Mutating a minibinder against anaerobic ribonucleoside-triphosphate reductase activating protein

The target, from a Spirochaetia bacterium, possibly one domain of the protein: MIKSAGFIKTTLINYPGKVAAALFLPGCDLRCPYCHNPELVMNTADDLVDIDGILAYLKKRQGLLQGVCISGGEPLVHQDLGELVKAIKGLGYLVKIDTNGTFPDRILGLEPDFIAMDIKTVPEKYPMLSPVQDPLLPEKIKASIEIIKKSGIEHEFRTTVAPGIVDRKDIQNICQLLSGAQCYVLAGYVPGHTLDPNFTQDTYTDQELHQMADIVRAAGIPLPLRNMD

The starting binder, 80 residues long: MEKISEEDRREYLEDMLRLLKQLAKLVEKGLVPEEDYDFAVEAYEEMSENGEVDPPAVFRVFTKIVEKHYPNVYRLVFGR

In silico complex, binder last:
Amino acid sequence: MIKSAGFIKTTLINYPGKVAAALFLPGCDLRCPYCHNPELVMNTADDLVDIDGILAYLKKRQGLLQGVCISGGEPLVHQDLGELVKAIKGLGYLVKIDTNGTFPDRILGLEPDFIAMDIKTVPEKYPMLSPVQDPLLPEKIKASIEIIKKSGIEHEFRTTVAPGIVDRKDIQNICQLLSGAQCYVLAGYVPGHTLDPNFTQDTYTDQELHQMADIVRAAGIPLPLRNMD
Amino acid sequence: MEKISEEDRREYLEDMLRLLKQLAKLVEKGLVPEEDYDFAVEAYEEMSENGEVDPPAVFRVFTKIVEKHYPNVYRLVFGR
Repeated sequence: MIKSAGFIKTTLINYPGKVAAALFLPGCDLRCPYCHNPELVMNTADDLVDIDGILAYLKKRQGLLQGVCISGGEPLVHQDLGELVKAIKGLGYLVKIDTNGTFPDRILGLEPDFIAMDIKTVPEKYPMLSPVQDPLLPEKIKASIEIIKKSGIEHEFRTTVAPGIVDRKDIQNICQLLSGAQCYVLAGYVPGHTLDPNFTQDTYTDQELHQMADIVRAAGIPLPLRNMD
Repeated sequence: MEKISEEDRREYLEDMLRLLKQLAKLVEKGLVPEEDYDFAVEAYEEMSENGEVDPPAVFRVFTKIVEKHYPNVYRLVFGR
């Protein structure tokens, strides 16, 4: 049962084109070494806000804020997520779900207004990110991509590009999975407080990031970042 | 019209400050013009100084800016 979450009361950047609130649910089924929220992944966060308090705030902001982003570790690990989404939508909010795509069967039952799926790397490399061996994990990632693309729901796919996790060849292969996607966003890895404290301090240069963006554009997939000074 | 409590007034002004800090970063990166930030600061100062807060106006200031500059605001995710 979801009892508490990280909470940003107002945000300009977590729901595309909307002024929103954001929730960050504890718990994740992956262990991405570059994860900047290790306390959520490991269930050791001590700054969480009670769900009833979050819902009380959202009730006070009905008709004022436009949307709610539900993110975190991985929201879909929570079997009662659908009840939370229903409560928030019942207050009149648009709901965006951020997901890592490891639970393809749970995505559409939530009836979100927007889905953002992180594609961590090419599906065959996902075993390096999971503490549990699941031989079906690559197929689950591919299934989630297809479900989201065919859903009719507004969506985007996102990759954080980090040396040692994702290279240009990987981007090329990911793009082959994203034919028909509405949007593919690339973000460069930034060193910091990460789940693996020994994870690389190397980052891709702006030139390397632009080369990866060119691969996405050449594949015909919309990339919203045009003005990349 | 109904007056809001002093606690509610304080909470709405905190919402505005949080959004202003984010907006300042967007201006610094050239994604939102300084004029829109200056307008939002002016609205905050008027509400803060005069003691009256209009809750729809608090959020309308920012929704207009986000709607006007989408997708530029969203482009922060490229990771520079």

Binder helices 1 and 3 lie against the target's loop from K9 to V19 and its stretch from Y57 to Q66, which includes the positively charged K60 and R61. Helix 4 and the tail reach toward target E156 and P224 to D229.

All structures and outcomes here are computed predictions, and none has been confirmed by experiment. Each candidate mutates the template, meaning the best design so far, initially the starting binder. Residues belong to the binder unless marked as the target's.

1. L19 rests against target T10, T11, L12 and V19, while E67 grazes target G17 and Q66. What does L19Y/E67L do to predicted binding? It impairs it severely. No reliable binding arrangement emerges. Tyrosine may be too bulky for the space at position 19, though E67L could contribute.

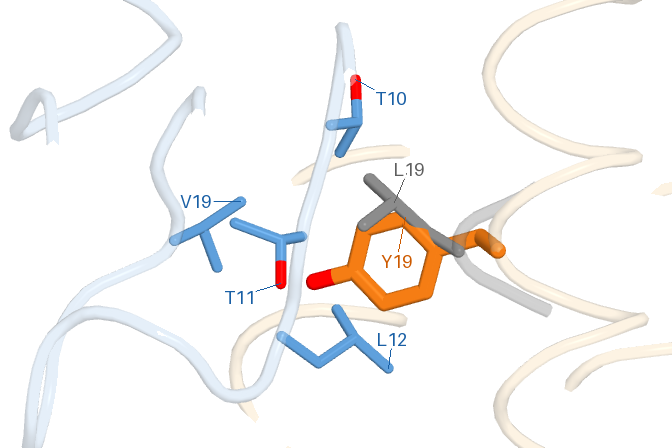
L19Y beside target T10, T11, L12 and V19, with the old side chain gray, the new one orange and target residues blue. Here and below, any dashes link polar atoms that lie close in one sampled model; the discussion ignores those that don't recur across predictions.

2. R18 touches target K9 and hydrogen-bonds to target T10, and Y70 covers target P16 and G17. Does R18K/Y70K make a better or a worse predicted binder? Neither; it stays comparable, and the template stands. K18 has no stable contact, and K70 keeps only target G17. The binder shifts, bringing L26 against target L12 and I13, which may offset the losses.

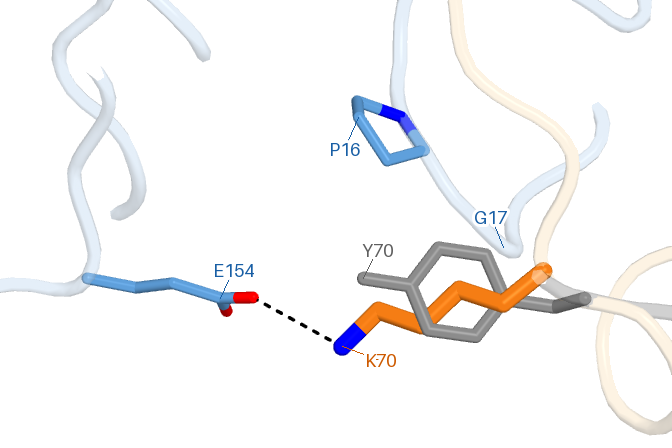
Y70K with target P16, G17 and E154.

3. E11 and R80 form salt bridges with target K60 and D206 respectively, and R18 bonds to target T10. True or false: E11V/R18Y/R80M is predicted to favor binding? False; it strongly disfavors it. All three new side chains merely brush the target. Losing several polar contacts together probably explains the drop.

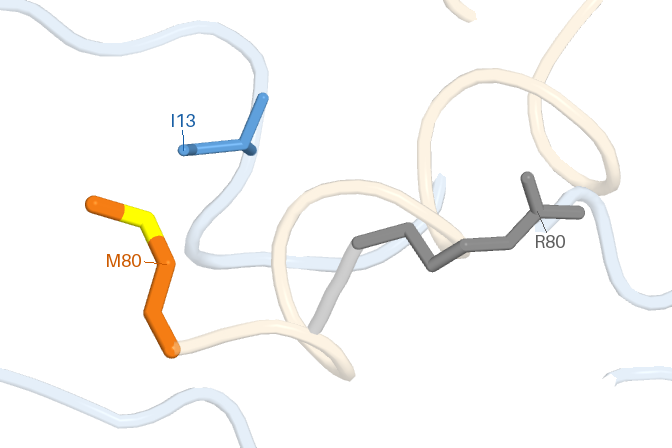
R80M near target I13, with the old binder overlaid on the new pose.

4. Y12 lies against target R61 and L64, and E67 hardly reaches the target. How does Y12W/E67A affect modelled binding? It impairs it. W12 keeps the same partners and A67 has none, while R18, P55 and F62 lose packing. The larger ring may disturb how the helices sit, but its effect is not isolated.

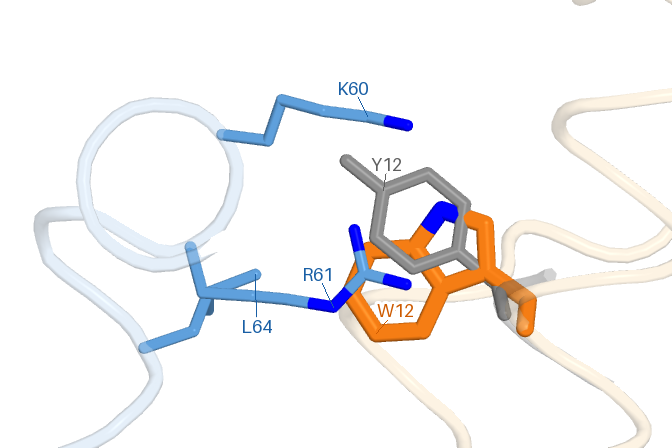
Y12W with target K60, R61 and L64.

5. D8 pairs with target K60, and R80 with target D206 and the backbone of target M228 and D229. Is D8S/R80K expected to bind better or worse? Neither, so the template stays. S8 loses contact, K80 only grazes target H36, and E11 also loses its bridge to target K60. These salt bridges appear dispensable.

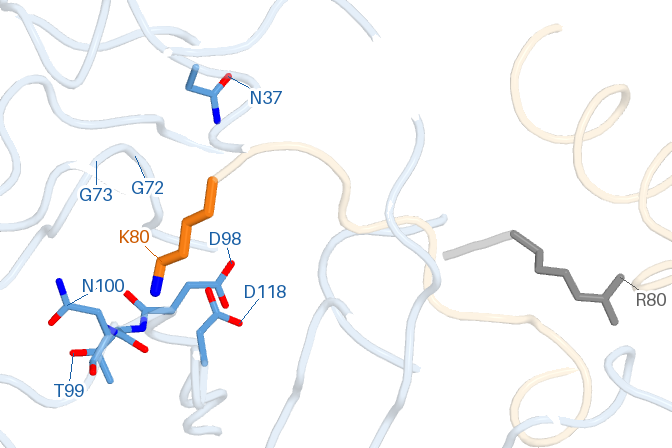
R80K with target N37, G72, D98 and D118, the old binder overlaid on the new pose.

6. D15 hydrogen-bonds to target Y57 and pairs with target R61, R18 bonds to target T10, and V66 meets target L12, G17 and K18. True or false: D15Y/R18Q/V66Y favors predicted binding? False; it fares far worse. The binder cannot be placed with confidence. Two large rings replacing small side chains may crowd the interface, and the charge facing target R61 is gone.

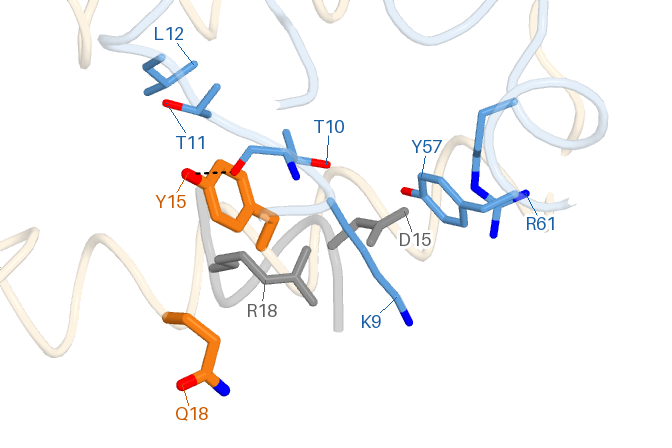
D15Y/R18Q with target K9 to L12, Y57 and R61.

7. E67 grazes target G17 and Q66, F78 target L186 to G188, and G79 target A187. What does E67K/F78Y/G79L do to computed binding? It has essentially no effect and is not kept. Y78 settles against target R158, V185 and A187, while K67 and L79 find no lasting partner. The contacts do not explain why the added packing brings no gain.

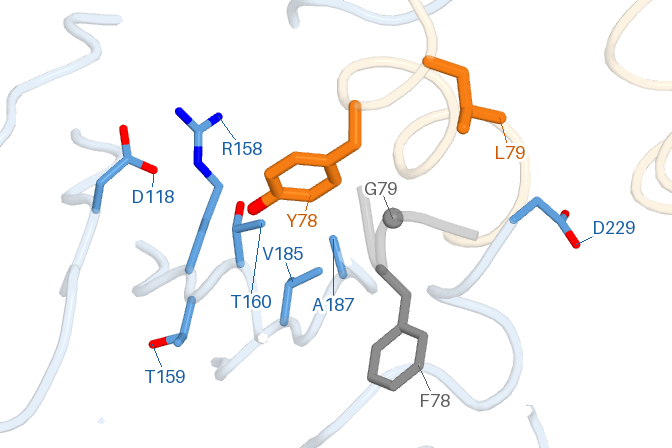
F78Y/G79L with target R158, V185 and A187, the old binder overlaid on the new pose.

8. R18 contacts target K9 and T10, and F78 skims target L186 to G188. Does R18N/F78Y make a better or a worse predicted binder? A better one, which becomes the template. N18 hydrogen-bonds to both the backbone and side chain of target T10. Y78 bonds to target E156 and R158 and lies against target R158, V185 and A187. The short amide and the added hydroxyl plausibly suit these polar partners, though candidate 7 shows that F78Y does not guarantee a gain.

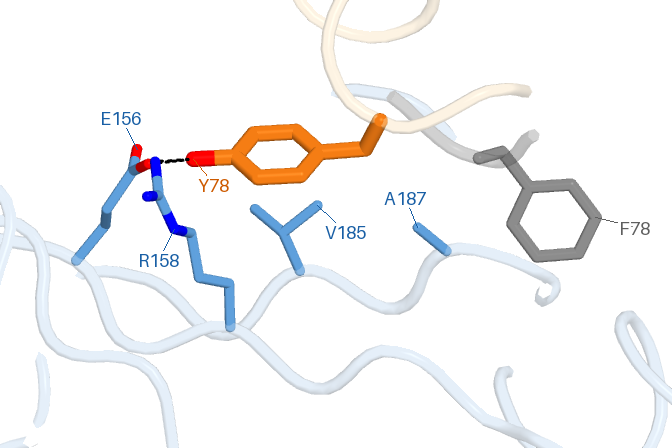
F78Y with target E156, R158, V185 and A187, the old binder overlaid on the new pose.

9. D15 engages target T10, Y57 and R61, Q22 bonds to the backbone of target T10 and L12, and Y70 covers target P16 and G17. True or false: D15Y/Q22K/Y70L favors modelled binding? False; it strongly disfavors it. No dependable complex forms, as with the earlier candidate carrying D15Y. A broken hydrogen-bond network along helix 1 is a likely cause.

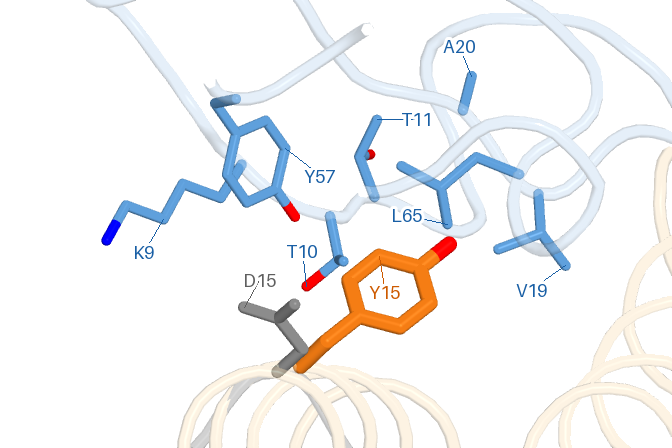
D15Y with target T10, V19, Y57 and L65, the candidate overlaid on the template's pose.

10. L19 sits against target T10 to L12 and V19, E67 now hydrogen-bonds to target Q66, and Y70 covers target P16 and G17. How does L19K/E67R/Y70K affect predicted binding? It impairs it greatly. The binder finds no reliable position. Since Y70K is tolerated in candidate 2, suspicion falls on burying a charge at position 19, although E67R may also matter.

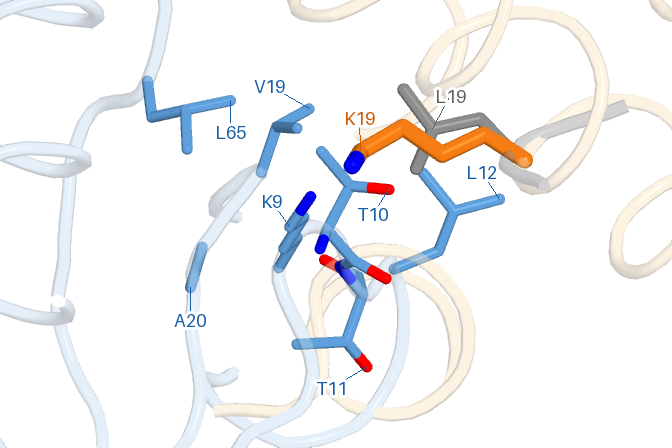
L19K with target T10 to L12 and V19, the candidate overlaid on the template's pose.

11. Q22 bonds to the backbone of target T10 and L12, and Y78 to target E156 and R158. Is Q22V/Y78R expected to bind better or worse? Far worse. V22 still touches target L12, but its side chain cannot hydrogen-bond, and R78 holds no contact, perhaps repelled by target R158. The binder shifts and N18 loses its bonds to target T10, so two separate anchors seem to weaken.

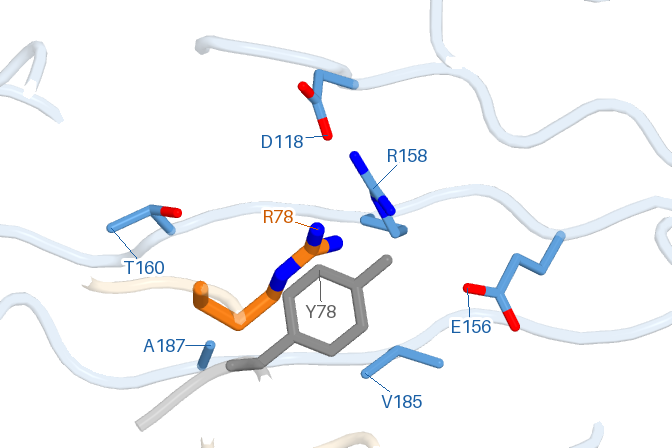
Y78R with target E156, R158, V185 and A187.

12. L23 leans on target L12, and L76 brushes target I13. True or false: L23R/L76R favors computed binding? False; it fares much worse. No trustworthy arrangement appears. Long, charged arginines probably suit these nonpolar partners poorly, though either mutation could dominate.

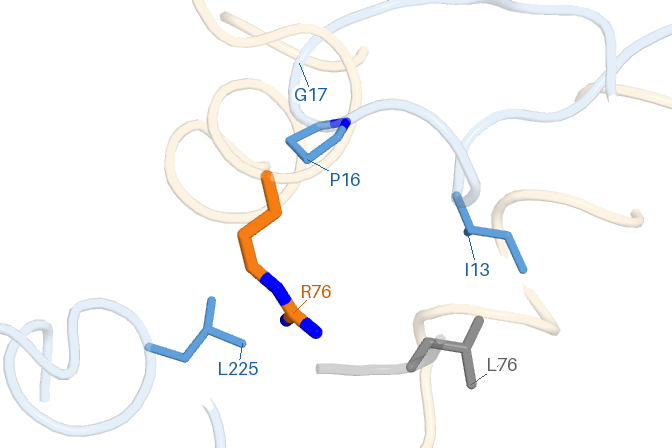
L76R with target I13, P16, G17 and L225, the candidate overlaid on the template's pose.

13. L19 contacts target T10 to L12 and V19, P55 rests on target L64, and R80 now only grazes target G188. What does L19Y/P55F/R80T do to predicted binding? It impairs it severely. Y19 keeps just target T10 and L12, F55 stays on target L64, and T80 makes only faint contacts. The binder shifts, and D15 and N18 each lose a contact with target T10. As in candidate 1, tyrosine may be too large here.

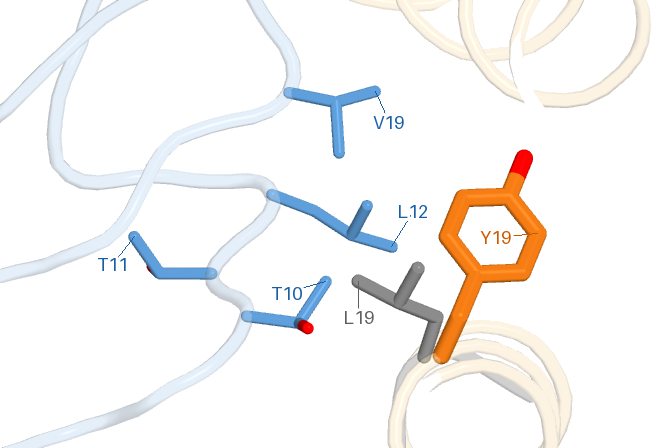
L19Y with target T10, T11, L12 and V19.

14. P33 has no stable contact, R75 touches target L225 and pairs with target D229, and G79 skims target V190. Does P33D/R75Y/G79L make a better or a worse predicted binder? A better one, and it becomes the template. Y75 hydrogen-bonds to target E156 and lies against target C183, V185 and P224. L79 meets target L186 and L225, while D33 finds no partner. Covering this largely nonpolar patch probably helps, but no mutation is isolated, and L79 has no steady contact in candidate 7.

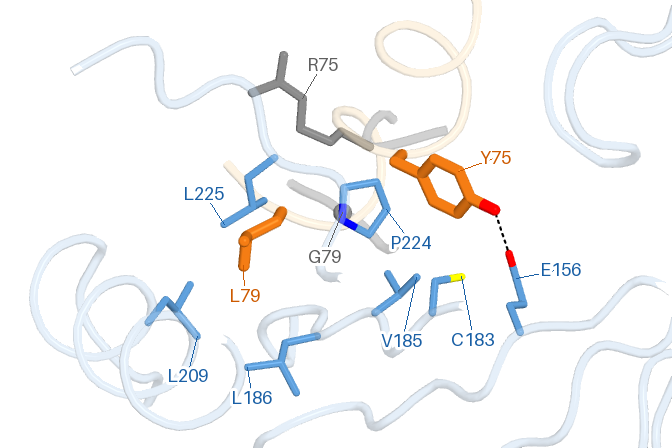
R75Y/G79L with target E156, C183, V185, L186, P224 and L225.

15. L19 sits against target T10, L12 and V19, and Y70 against target P16 and G17. True or false: L19S/Y70T favors modelled binding? False; it strongly disfavors it. S19 scarcely reaches target T10 and L12, T70 keeps only target G17, and D15 loses packing with target T10 and Y57. Serine is probably too small and polar to replace leucine, though Y70T may add to the loss.

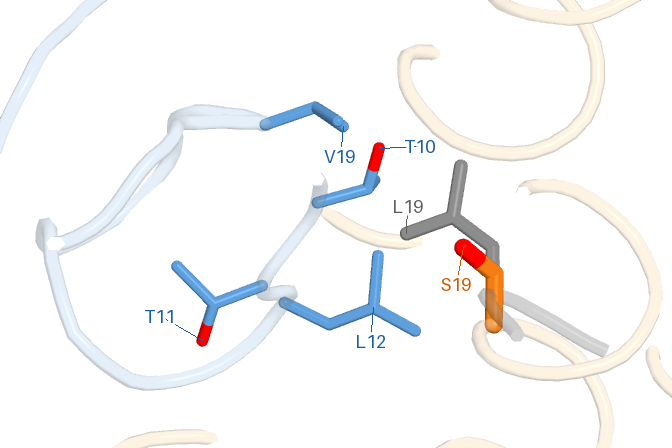
L19S with target T10, T11, L12 and V19.

16. Y70 covers target P16 and G17, and N72 grazes target R226. How does Y70W/N72K affect predicted binding? It leaves it about the same, and the template stands. W70 keeps both partners and K72 has none, suggesting that position 70 has room for a larger ring.

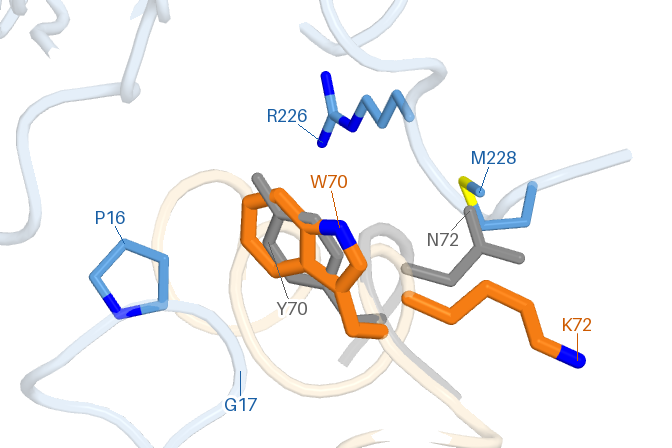
Y70W/N72K with target P16, G17, R226 and M228.

The best design overall is candidate 14, which carries R18N/P33D/R75Y/F78Y/G79L relative to the start: MEKISEEDRREYLEDMLNLLKQLAKLVEKGLVDEEDYDFAVEAYEEMSENGEVDPPAVFRVFTKIVEKHYPNVYYLVYLR

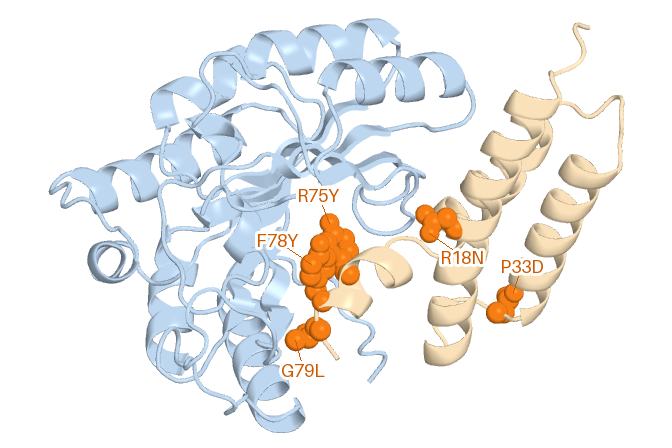
The final complex, with the target pale blue, the binder pale orange and side chains that differ from the start as orange spheres.

The predictions favor a binder whose helix 1 fits closely against target T10 to L12. That means a medium-sized nonpolar leucine at 19, another at 23, and polar neighbors: D15 for target Y57 and R61, and the amides N18 and Q22 for the target loop's backbone. Y12, P55, P56 and F59 cover target L64, while V66 and Y70 meet the loop around target G17.

At the binder's far end, the predictions favor aromatic and nonpolar side chains. Y74 and Y75 hydrogen-bond to target E156, and Y75, Y78 and L79 cover the patch around target V185 and L225. Position 70 accepts lysine or tryptophan, and the salt bridges of D8, E11 and R80 seem to matter little.

Because every candidate combines mutations, advice on single positions is an inference. The predictions argue against a bulky, charged or very small residue at 19, tyrosine at 15, losing the amide at 22, and arginine at 23, 76 or 78.